# Minibinder mutations against an EthD family reductase

The target was an EthD family reductase from a Planctomycetota bacterium.

Target sequence, possibly a single domain: MFRLTAVYPAADGAKFDWDYYTTKHFDLVREACGPHGLVAAGAVQCVPGPDGSSPPYVAVANIDFESAEKFAAAFPVAAPILMGDIPNFTTIQPIITVGPVHS

Starting binder sequence: PSEEEIARLIQEFIQKLQELRRPVFEKRAENGEGKKKGKKKIPPEAMEEMKRLAMELLRELQEELESD

Structure prediction before any mutation:
Amino acid sequence: MFRLTAVYPAADGAKFDWDYYTTKHFDLVREACGPHGLVAAGAVQCVPGPDGSSPPYVAVANIDFESAEKFAAAFPVAAPILMGDIPNFTTIQPIITVGPVHS
Amino acid sequence: PSEEEIARLIQEFIQKLQELRRPVFEKRAENGEGKKKGKKKIPPEAMEEMKRLAMELLRELQEELESD
């Protein structure tokens, strides 16, 4: 399994529209990547720490593909679409990493 | 082609796409503060460059995957 992780760092005054993100943005993910071995797409809404401190990230998303080859076939075409949609739900620029999943 | 090679090429591609967006945010202070909403859309020129880079990467990945 090959995973893309998108991390949205917390920033003062930044907005994150969870309704848009979990519906419309992930609809784009499924439309663009679904034909190419998409296994799962989801995100964690990060909560404050036990001391009430703000979390370092507001959201962490994981997008899983069957293989690196399936990911490589889908992601270059999907990426401009998905990254072009980011301003519709947040001003935060995500930190994006990719790699094999060890389990 | 190994999963590490694919990951490296994809990470470079992502970095290039994110750099295409970064100059827009850097010029925010000079463009003035006309609207509180800020910039909601990627400029058309940046979107076209992102698409060109995507096609270039697909060609590179295709060549590596076809190697015996």
């Amino acid at each position: 399994m090959f995973r893309l992780t998108a991390v949205y760092p917390a920033a003062d005054g930044a907005k994150f529209d969870w309704d848009y993100y979990t519906t419309k943005h992930f609809d784009l993910v499924r439309e663009a990547c679904g034909p190419h071995g998409l296994v799962a797409a989801g995100a964690v809404q990060c909560v404050p720490g036990p001391d009430g401190s703000s979390p370092p990230y507001v959201a962490v998303a994981n997008i899983d593909f069957e293989s690196a080859e399936k990911f490589a076939a889908a992601f270059p075409v999907a990426a401009p679409i998905l990254m072009g949609d980011i301003p519709n739900f947040t001003t935060i620029q995500p930190i994006i990493t990719v790699g094999p999943v060890h389990s | 082609p190994s999963e590490e090679e694919i990951a490296r090429l994809i990470q470079e591609f992502i970095q290039k796409l994110q750099e295409l967006r970064r100059p827009v945010f850097e010029k925010r202070a000079e463009n003035g503060e006309g609207k509180k909403k800020g910039k909601k859309k990627i400029p058309p020129e940046a979107m076209e460059e992102m698409k060109r880079l995507a096609m270039e990467l697909l060609r590179e990945l295709q060549e590596e995957l076809e190697s015996d």

All structures and binding outcomes here were computed rather than measured.

## Ile10Phe, Ile14Val, Lys40Arg, Leu58Phe

With phenylalanine in place of the binder's Ile10 and Leu58, valine in place of Ile14 and arginine in place of Lys40, predicted affinity fell relative to the starting design, which remained the current lead.

Both isoleucines, in the binder's first helix, had packed against target Phe75, while Leu58 in the second helix met target Pro76. The variant had no reliable binding pose, leaving the cause unclear.

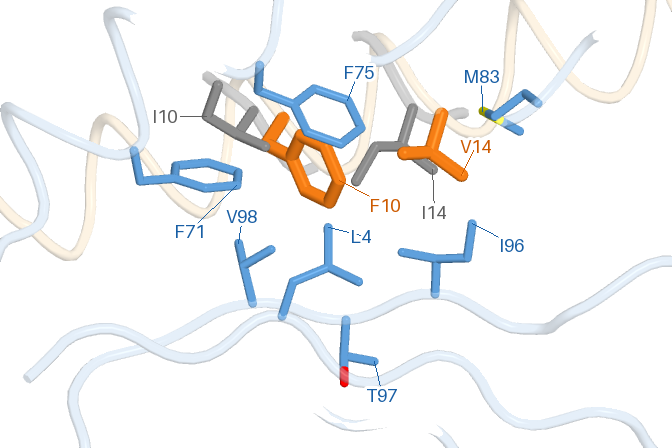
Ile10Phe and Ile14Val near target Phe71, Phe75, Ile96 and Val98, with old side chains gray, new ones orange and target residues blue. Only one of the repeated predictions is pictured each time, with dashes for its possible hydrogen bonds; the discussion ignores those that don't recur across predictions.

## Ile10Leu, Lys41Arg

Next came leucine in place of Ile10 and arginine in place of Lys41. Predicted binding was diminished, and both were dropped.

No dependable pose emerged. Lys41, in the binder's loop, had no lasting target contact, so Ile10 was the likelier cause. Leucine is equally hydrophobic but branches differently, and may have fitted poorly against target Phe71, Phe75 and Val98.

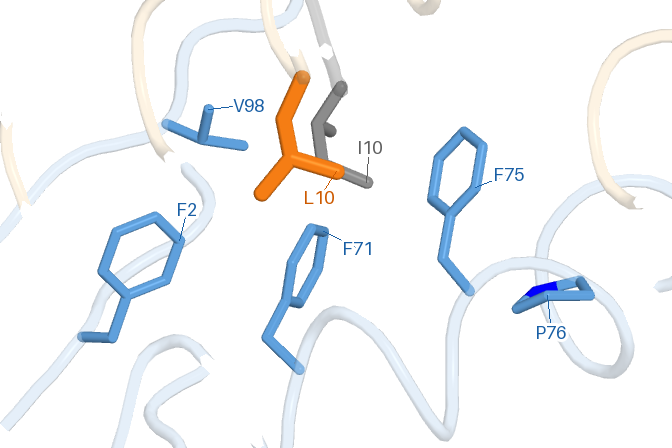
Ile10Leu beside target Phe71, Phe75 and Val98.

## Ala54Gly, Met55Ala

Swapped into the current lead, glycine in place of Ala54 and alanine in place of Met55 boosted predicted binding. Both were carried forward.

Ala54 had packed on target Pro76, which glycine only grazed, and position 55 made no steady contact either way. These contacts did not explain the gain, though less bulk may have let the second helix settle more comfortably.

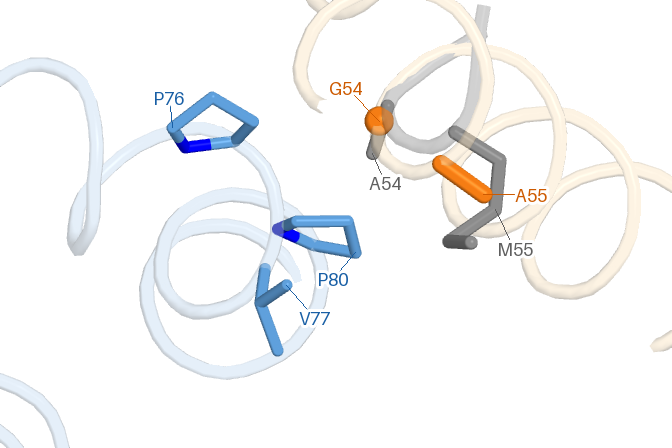
Ala54Gly and Met55Ala near target Pro76, Val77 and Pro80.

## Glu3Trp, Lys40Phe

A variant with tryptophan in place of Glu3 and phenylalanine in place of Lys40 was predicted to come out about level with the current lead, and was not kept.

Position 3 traded target Ala68 for Phe2 and Pro100, and Phe40 packed on target Pro87, which lysine had only brushed. Aromatic rings often pack well on proline, but these contacts brought no evident net benefit.

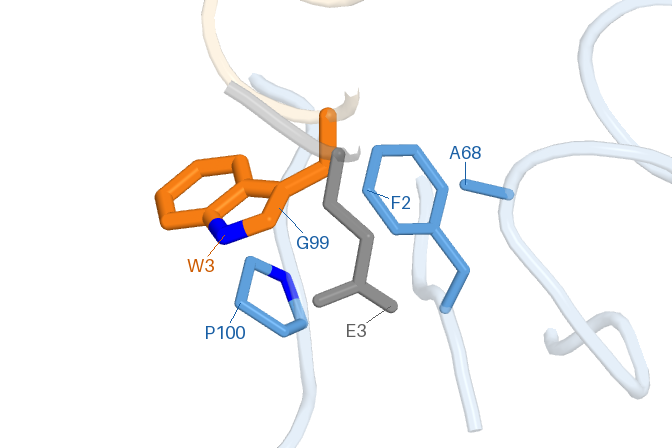
Glu3Trp near target Phe2, Ala68 and Pro100.

## Gln18His, Arg21Trp, Lys37Trp, Gly54Ile

For the variant with histidine in place of Gln18, tryptophan in place of Arg21 and Lys37, and isoleucine in place of Gly54, predicted affinity fell. The current lead stayed.

His18 kept hydrogen bonding to target Gln93 but lost the bond to target Pro94's backbone, and Trp21 lost arginine's bond to target Met83's backbone. Trp37 reached target Thr90 and Thr91, and Ile54 met target Pro76 and Pro80. The binder shifted, however, and its Phe13 and Leu17 left target Ala79, suggesting that the added bulk displaced existing packing.

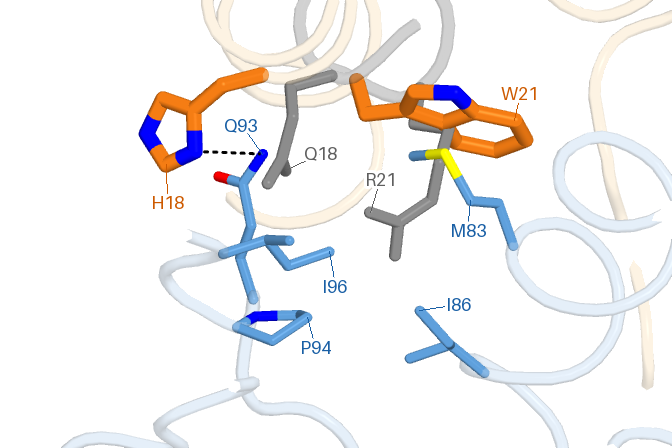
Gln18His and Arg21Trp near target Met83, Gln93 and Pro94.

## Glu3Gln, Leu17Glu, Lys37Asp

Glutamine in place of Glu3, glutamate in place of Leu17 and aspartate in place of Lys37 were examined together. Predicted binding was greatly diminished, and they were discarded.

The variant could not be placed reliably. Leu17 had lain against target Ala79, Pro80 and Met83, and burying a charge on that nonpolar surface was the most plausible problem.

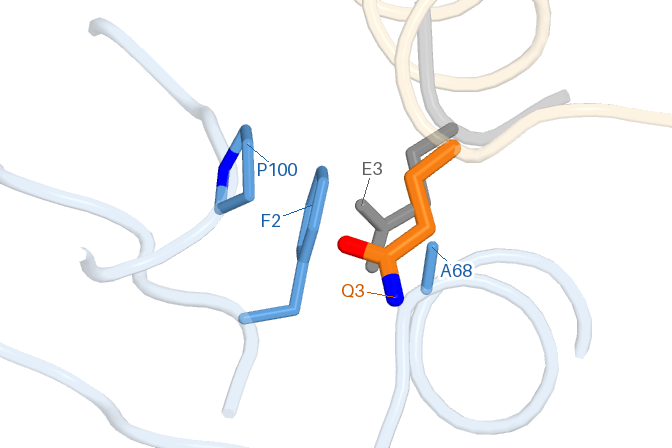
Glu3Gln near target Phe2, Ala68 and Pro100.

## Ile6Phe, Met47Leu, Leu57Phe

Introducing phenylalanine in place of Ile6 and Leu57, with leucine in place of Met47, severely impaired predicted binding. None was retained.

Ile6 had rested on target Ala68 and Ala72, Met47 on Pro80 and Gly84, and Leu57 on Pro76. Such small target residues bring a helix close, perhaps too close for rings, but without a trustworthy pose this remained conjecture.

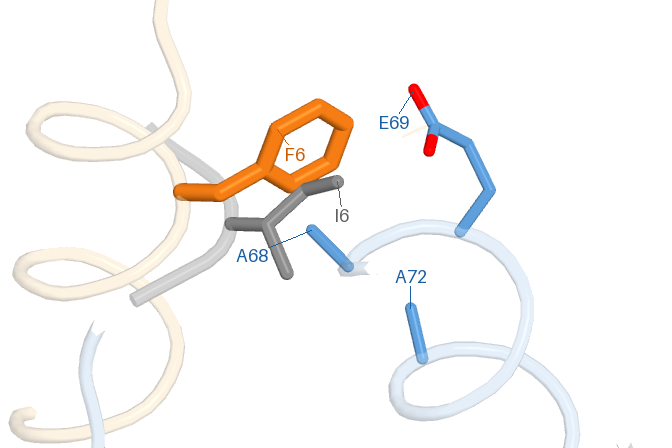
Ile6Phe beside target Ala68, Glu69 and Ala72.

## Ala7Phe, Ile14Tyr, Met47Tyr

A variant with phenylalanine in place of Ala7 and tyrosine in place of Ile14 and Met47 was predicted to finish behind the current lead, and was set aside.

Phe7 reached target Thr97, while Tyr47 lost target Gly84. Tyr14 left target Phe75 and hydrogen bonded to the target's Pro94 backbone, which binder Gln18 no longer did. Binder Glu3 and Ile6 also lost target Ala68, as though the rings had lifted the start of the helix.

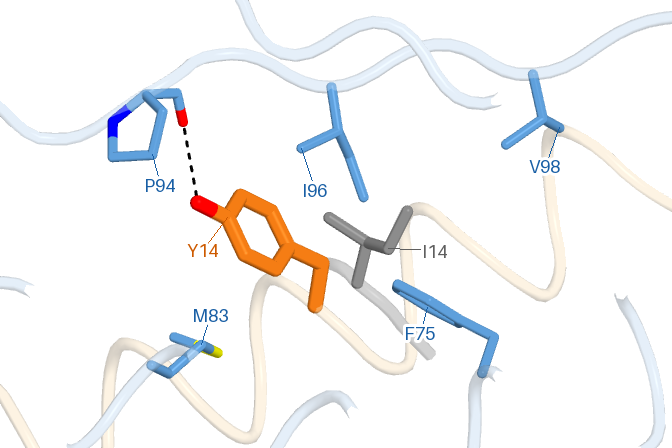
Ile14Tyr among target Phe75, Met83, Pro94 and Ile96.

## Ile10Val, Met50Leu, Lys51His, Leu58Phe

With valine in place of Ile10, leucine in place of Met50, histidine in place of Lys51 and phenylalanine in place of Leu58, predicted affinity fell steeply. The current lead stood.

No credible pose was found. Met50 and Lys51 had covered target Pro80, and Leu58 had met target Ala73 and Pro76. With both binder helices altered, no single mutation could be blamed.

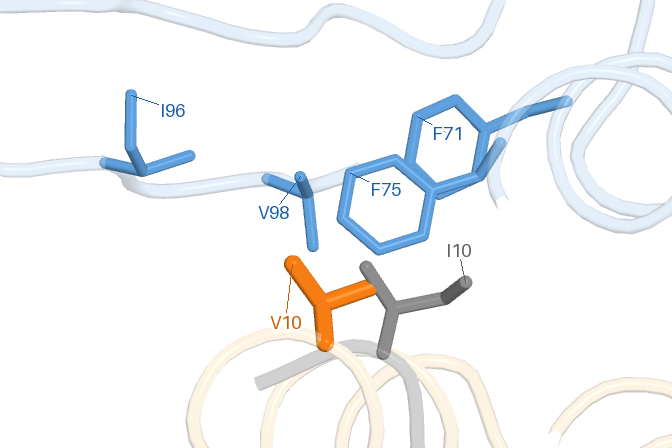
Ile10Val beside target Phe71, Phe75 and Val98.

## Lys39Tyr, Met47Tyr, Gly54Leu

Here tyrosine was put in place of Lys39 and Met47, and leucine in place of Gly54. Predicted binding was sharply diminished, and the variant was abandoned.

Its pose was uncertain. Like isoleucine earlier, leucine added bulk at position 54 opposite target Pro76, consistent with little room there. Tyrosine may also have fitted target Pro80 and Gly84 less well than flexible Met47.

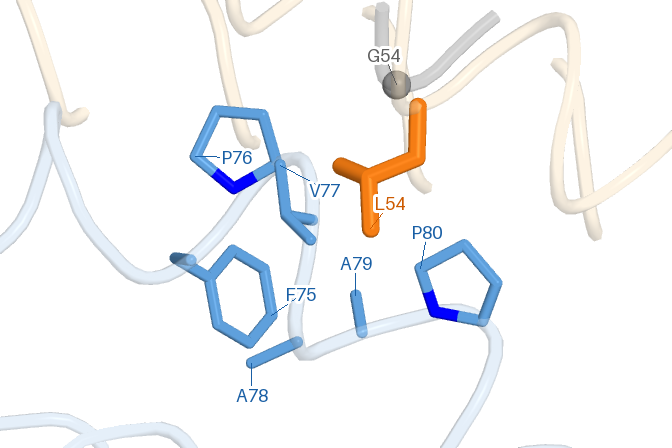
Gly54Leu near target Pro76, Ala79 and Pro80, with the variant laid onto the earlier design's pose.

## Ile6Lys, Gln11Asn, Ile42Phe

Placed in the current lead, lysine in place of Ile6, asparagine in place of Gln11 and phenylalanine in place of Ile42 heavily impaired predicted binding. All were dropped.

There was no convincing pose. Gln11 had scarcely reached the target, but Ile6 had packed on target Ala68 and Ala72, and Ile42 on Gly84 and Pro87. A charge or a ring could have spoiled these close nonpolar fits.

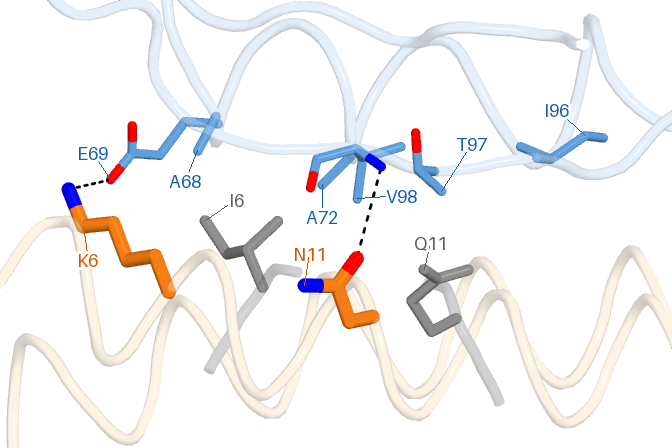
Ile6Lys and Gln11Asn near target Ala68, Ala72, Thr97 and Val98.

## Ile10Ala, Gln18Leu, Arg21Gln

A variant with alanine in place of Ile10, leucine in place of Gln18 and glutamine in place of Arg21 was predicted to come out ahead, and became the current lead.

Ala10 kept target Phe71 and Phe75 but released Val98. Leu18 gave up glutamine's side-chain hydrogen bonds while still packing on target Met83 and Gln93, and Gln21 preserved the bond to target Met83's backbone. Binder Ile6, Ala7 and Val24 gained target Phe71, Phe2 and Pro87, respectively.

Alanine favors helices and may have allowed closer seating than phenylalanine, leucine or valine at position 10, although the credit belonged to the three mutations jointly.

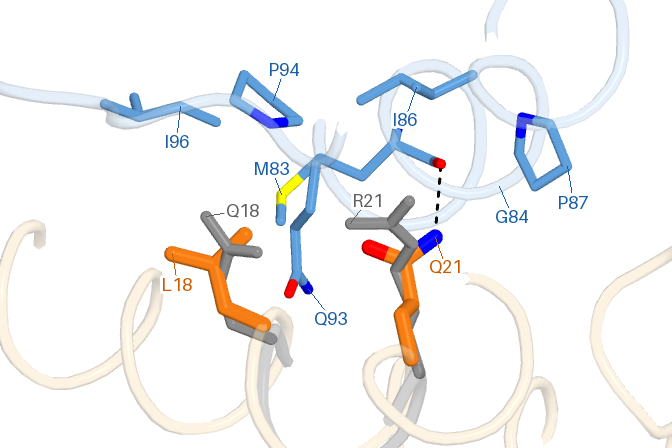
Gln18Leu and Arg21Gln near target Met83, Ile86, Gln93 and Pro94.

## Gln11Met, Ile14Glu, Phe25Glu

For the variant with methionine in place of Gln11 and glutamate in place of Ile14 and Phe25, predicted affinity plunged. It was discarded.

No reliable pose remained. Methionine could not reproduce Gln11's hydrogen bond to the target's Ile96 backbone. Ile14 had packed on target Phe75 and Ile96, and Phe25 on a patch including Ile86, Pro87 and Ile92, both probably costly places for a carboxylate.

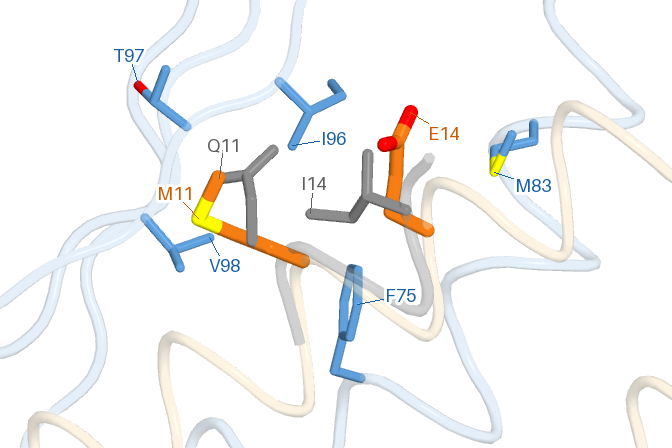
Gln11Met and Ile14Glu near target Phe75, Ile96 and Val98.

## Phe25Leu, Arg28Leu

Leucine was examined in place of both Phe25 and Arg28. Predicted binding was essentially unaffected, and the current lead was retained.

Leu25 held most of the ring's contacts, losing target Ile92. Leu28 still packed on target Pro87 but lost arginine's hydrogen bonds to the target backbone at Pro87 and Thr90. Those bonds seemed dispensable, perhaps because water can readily replace exposed ones.

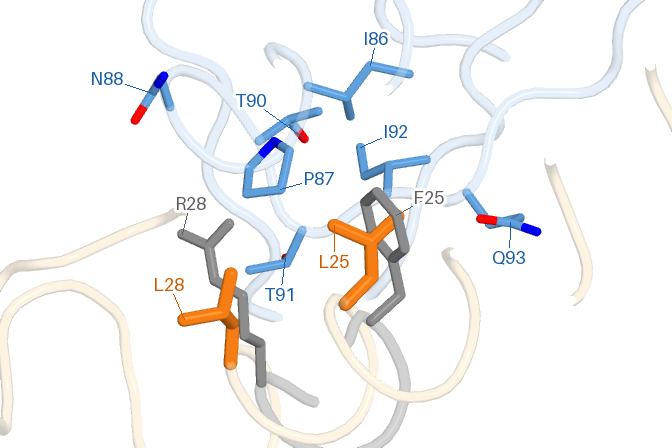
Phe25Leu and Arg28Leu near target Ile86, Pro87, Thr90 and Ile92.

## Gln21Phe, Lys39Thr

Swapping in phenylalanine in place of Gln21 and threonine in place of Lys39 impaired predicted binding. Neither was kept.

Position 39 made no steady contact before or after. Phe21 packed on target Met83 and Gly84 but, like tryptophan earlier, lost the hydrogen bond to Met83's backbone. Binder Leu17 and Lys51 also left target Pro80. Position 21 therefore seemed to prefer a slender, flexible donor.

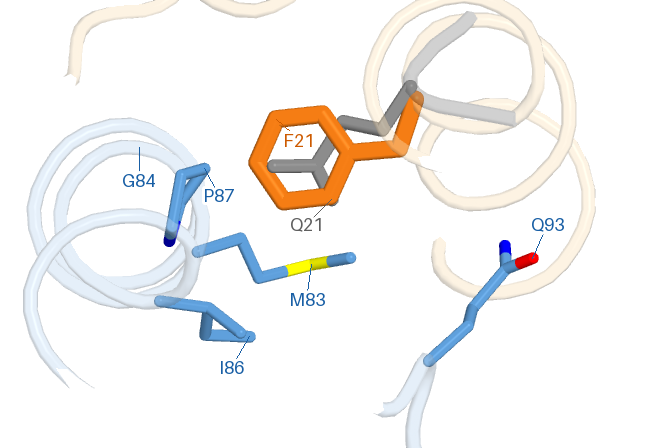
Gln21Phe beside target Met83 and Gly84.

## Arg28Asn, Ala29Arg, Glu45Asp, Leu58Glu

With asparagine in place of Arg28, arginine in place of Ala29, aspartate in place of Glu45 and glutamate in place of Leu58, the variant was predicted to finish ahead. It became the current lead.

Asn28 only skimmed target Pro87 and Thr91, again suggesting that arginine's hydrogen bonds were unnecessary. Glu58 still packed on target Pro76, presumably through its methylene groups, while positions 29 and 45 had no stable target contact. The contacts left the improvement unexplained.

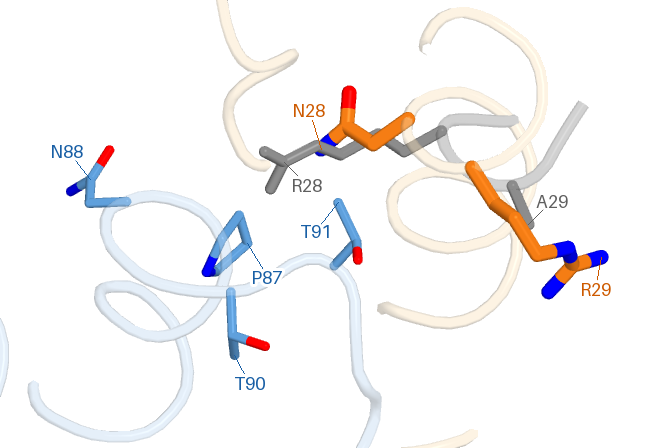
Arg28Asn and Ala29Arg near target Pro87, Thr90 and Thr91.

## Lys39Gln, Leu61Glu

For the variant with glutamine in place of Lys39 and glutamate in place of Leu61, predicted affinity stayed roughly level. The current lead was unchanged.

Gln39 added a hydrogen bond to target Pro87's backbone, and Glu61 packed on target Ala72 as leucine had. The tolerated charge suggested that this end of the second helix was partly exposed to water.

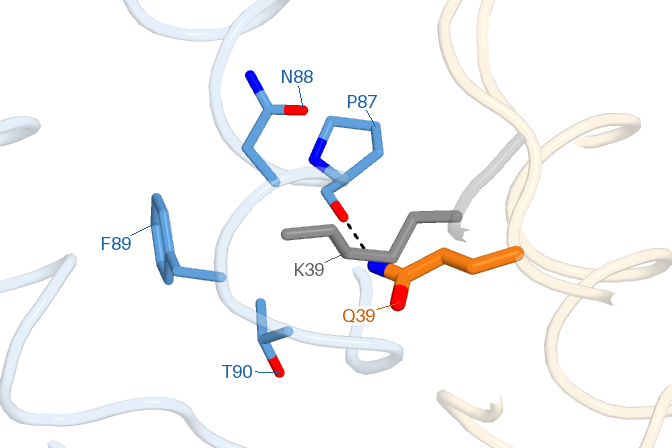
Lys39Gln near target Pro87 and Asn88.

## Ala46Met, Leu57Ala

Methionine in place of Ala46 was examined with alanine in place of Leu57. Predicted binding was enhanced, and both joined the current lead.

Position 46 had no steady target contact in either form. Ala57 largely withdrew from target Pro76, while binder Leu61 gained that proline and binder Leu65 reached target Glu69. Binder Ile6 lost target Phe71 and Ala72. Trimming position 57 may have let the far end of the second helix approach.

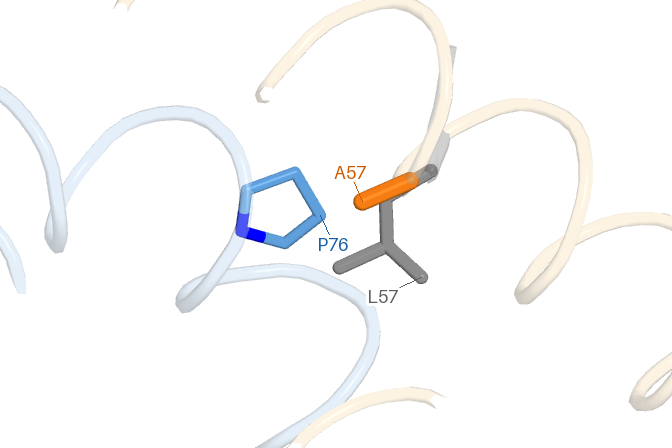
Leu57Ala beside target Pro76.

## Pro1Tyr, Glu3Asp, Arg22Lys, Ala57Val

Introducing tyrosine in place of Pro1, aspartate in place of Glu3, lysine in place of Arg22 and valine in place of Ala57 strongly impaired predicted binding. The current lead stayed.

Positions 1 and 22 remained largely out of contact, and Asp3 exchanged target Pro100 for Phe2. Val57 packed on target Pro76, while binder Leu61 and Leu65 lost their recently gained contacts. This reversal fitted valine acting as a spacer, though it might not explain so large a drop.

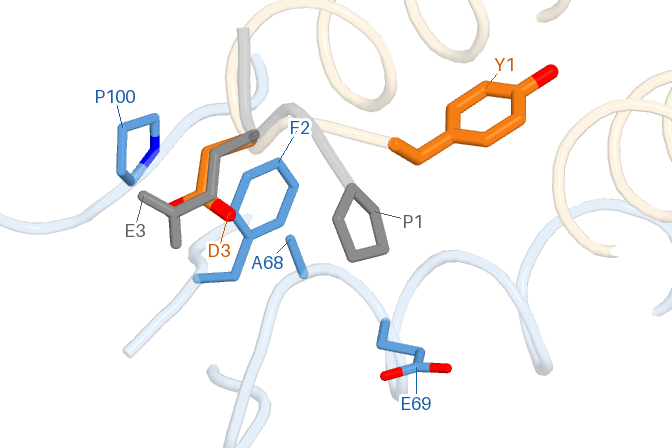
Pro1Tyr and Glu3Asp near target Phe2, Ala68 and Pro100.

## What this target wants from a binder

The best design combined Ile10Ala, Gln18Leu, Arg21Gln, Arg28Asn, Ala29Arg, Glu45Asp, Ala46Met, Ala54Gly, Met55Ala, Leu57Ala and Leu58Glu. It was predicted to bind far better than the starting design, with a confidently modelled interface.

Final binder sequence: PSEEEIARLAQEFIQKLLELQRPVFEKNRENGEGKKKGKKKIPPDMMEEMKRLGAEAERELQEELESD

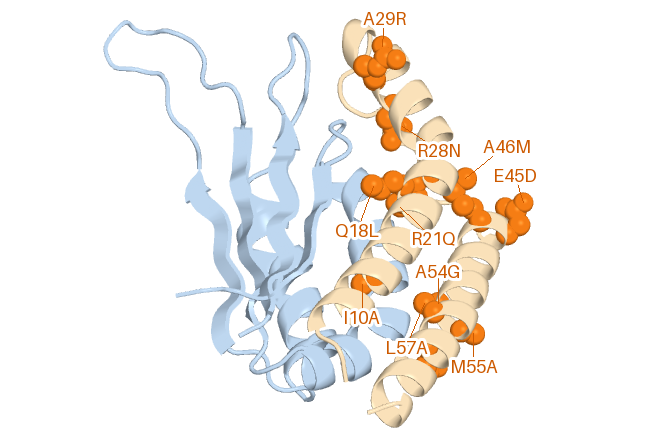
The whole final complex, with the target pale blue, the binder pale orange and side chains that differ from the start as orange spheres.

The predictions favored a largely nonpolar face on the binder's first helix. Ile6 met target Phe2 and Ala68, a small Ala10 faced target Phe71 and Phe75, and Phe13, Ile14, Leu17 and Leu18 covered target Phe75, Ala79, Met83 and Ile96. Position 25 suited a hydrophobic residue, phenylalanine or leucine, against target Ile86 and Pro87. Glutamines at 11 and 21 supplied hydrogen bonds to the target backbone at Ile96 and Met83.

Elsewhere on the binder, the favored arrangement kept Ile42 against target Gly84 and Pro87, methionines at 47 and 50 over target Pro80, and very small residues at 54 and 57 opposite target Pro76. Glutamate was tolerated at 58 and 61.

Because mutations came in groups, these preferences were inferences. The predictions argued against charges at binder positions 6, 14, 17 and 25, aromatic rings at 6, 10, 14, 21, 47 and 58, and added bulk at 54 and 57. Overall, they favored a close fit of both helices over extra contacts from larger side chains.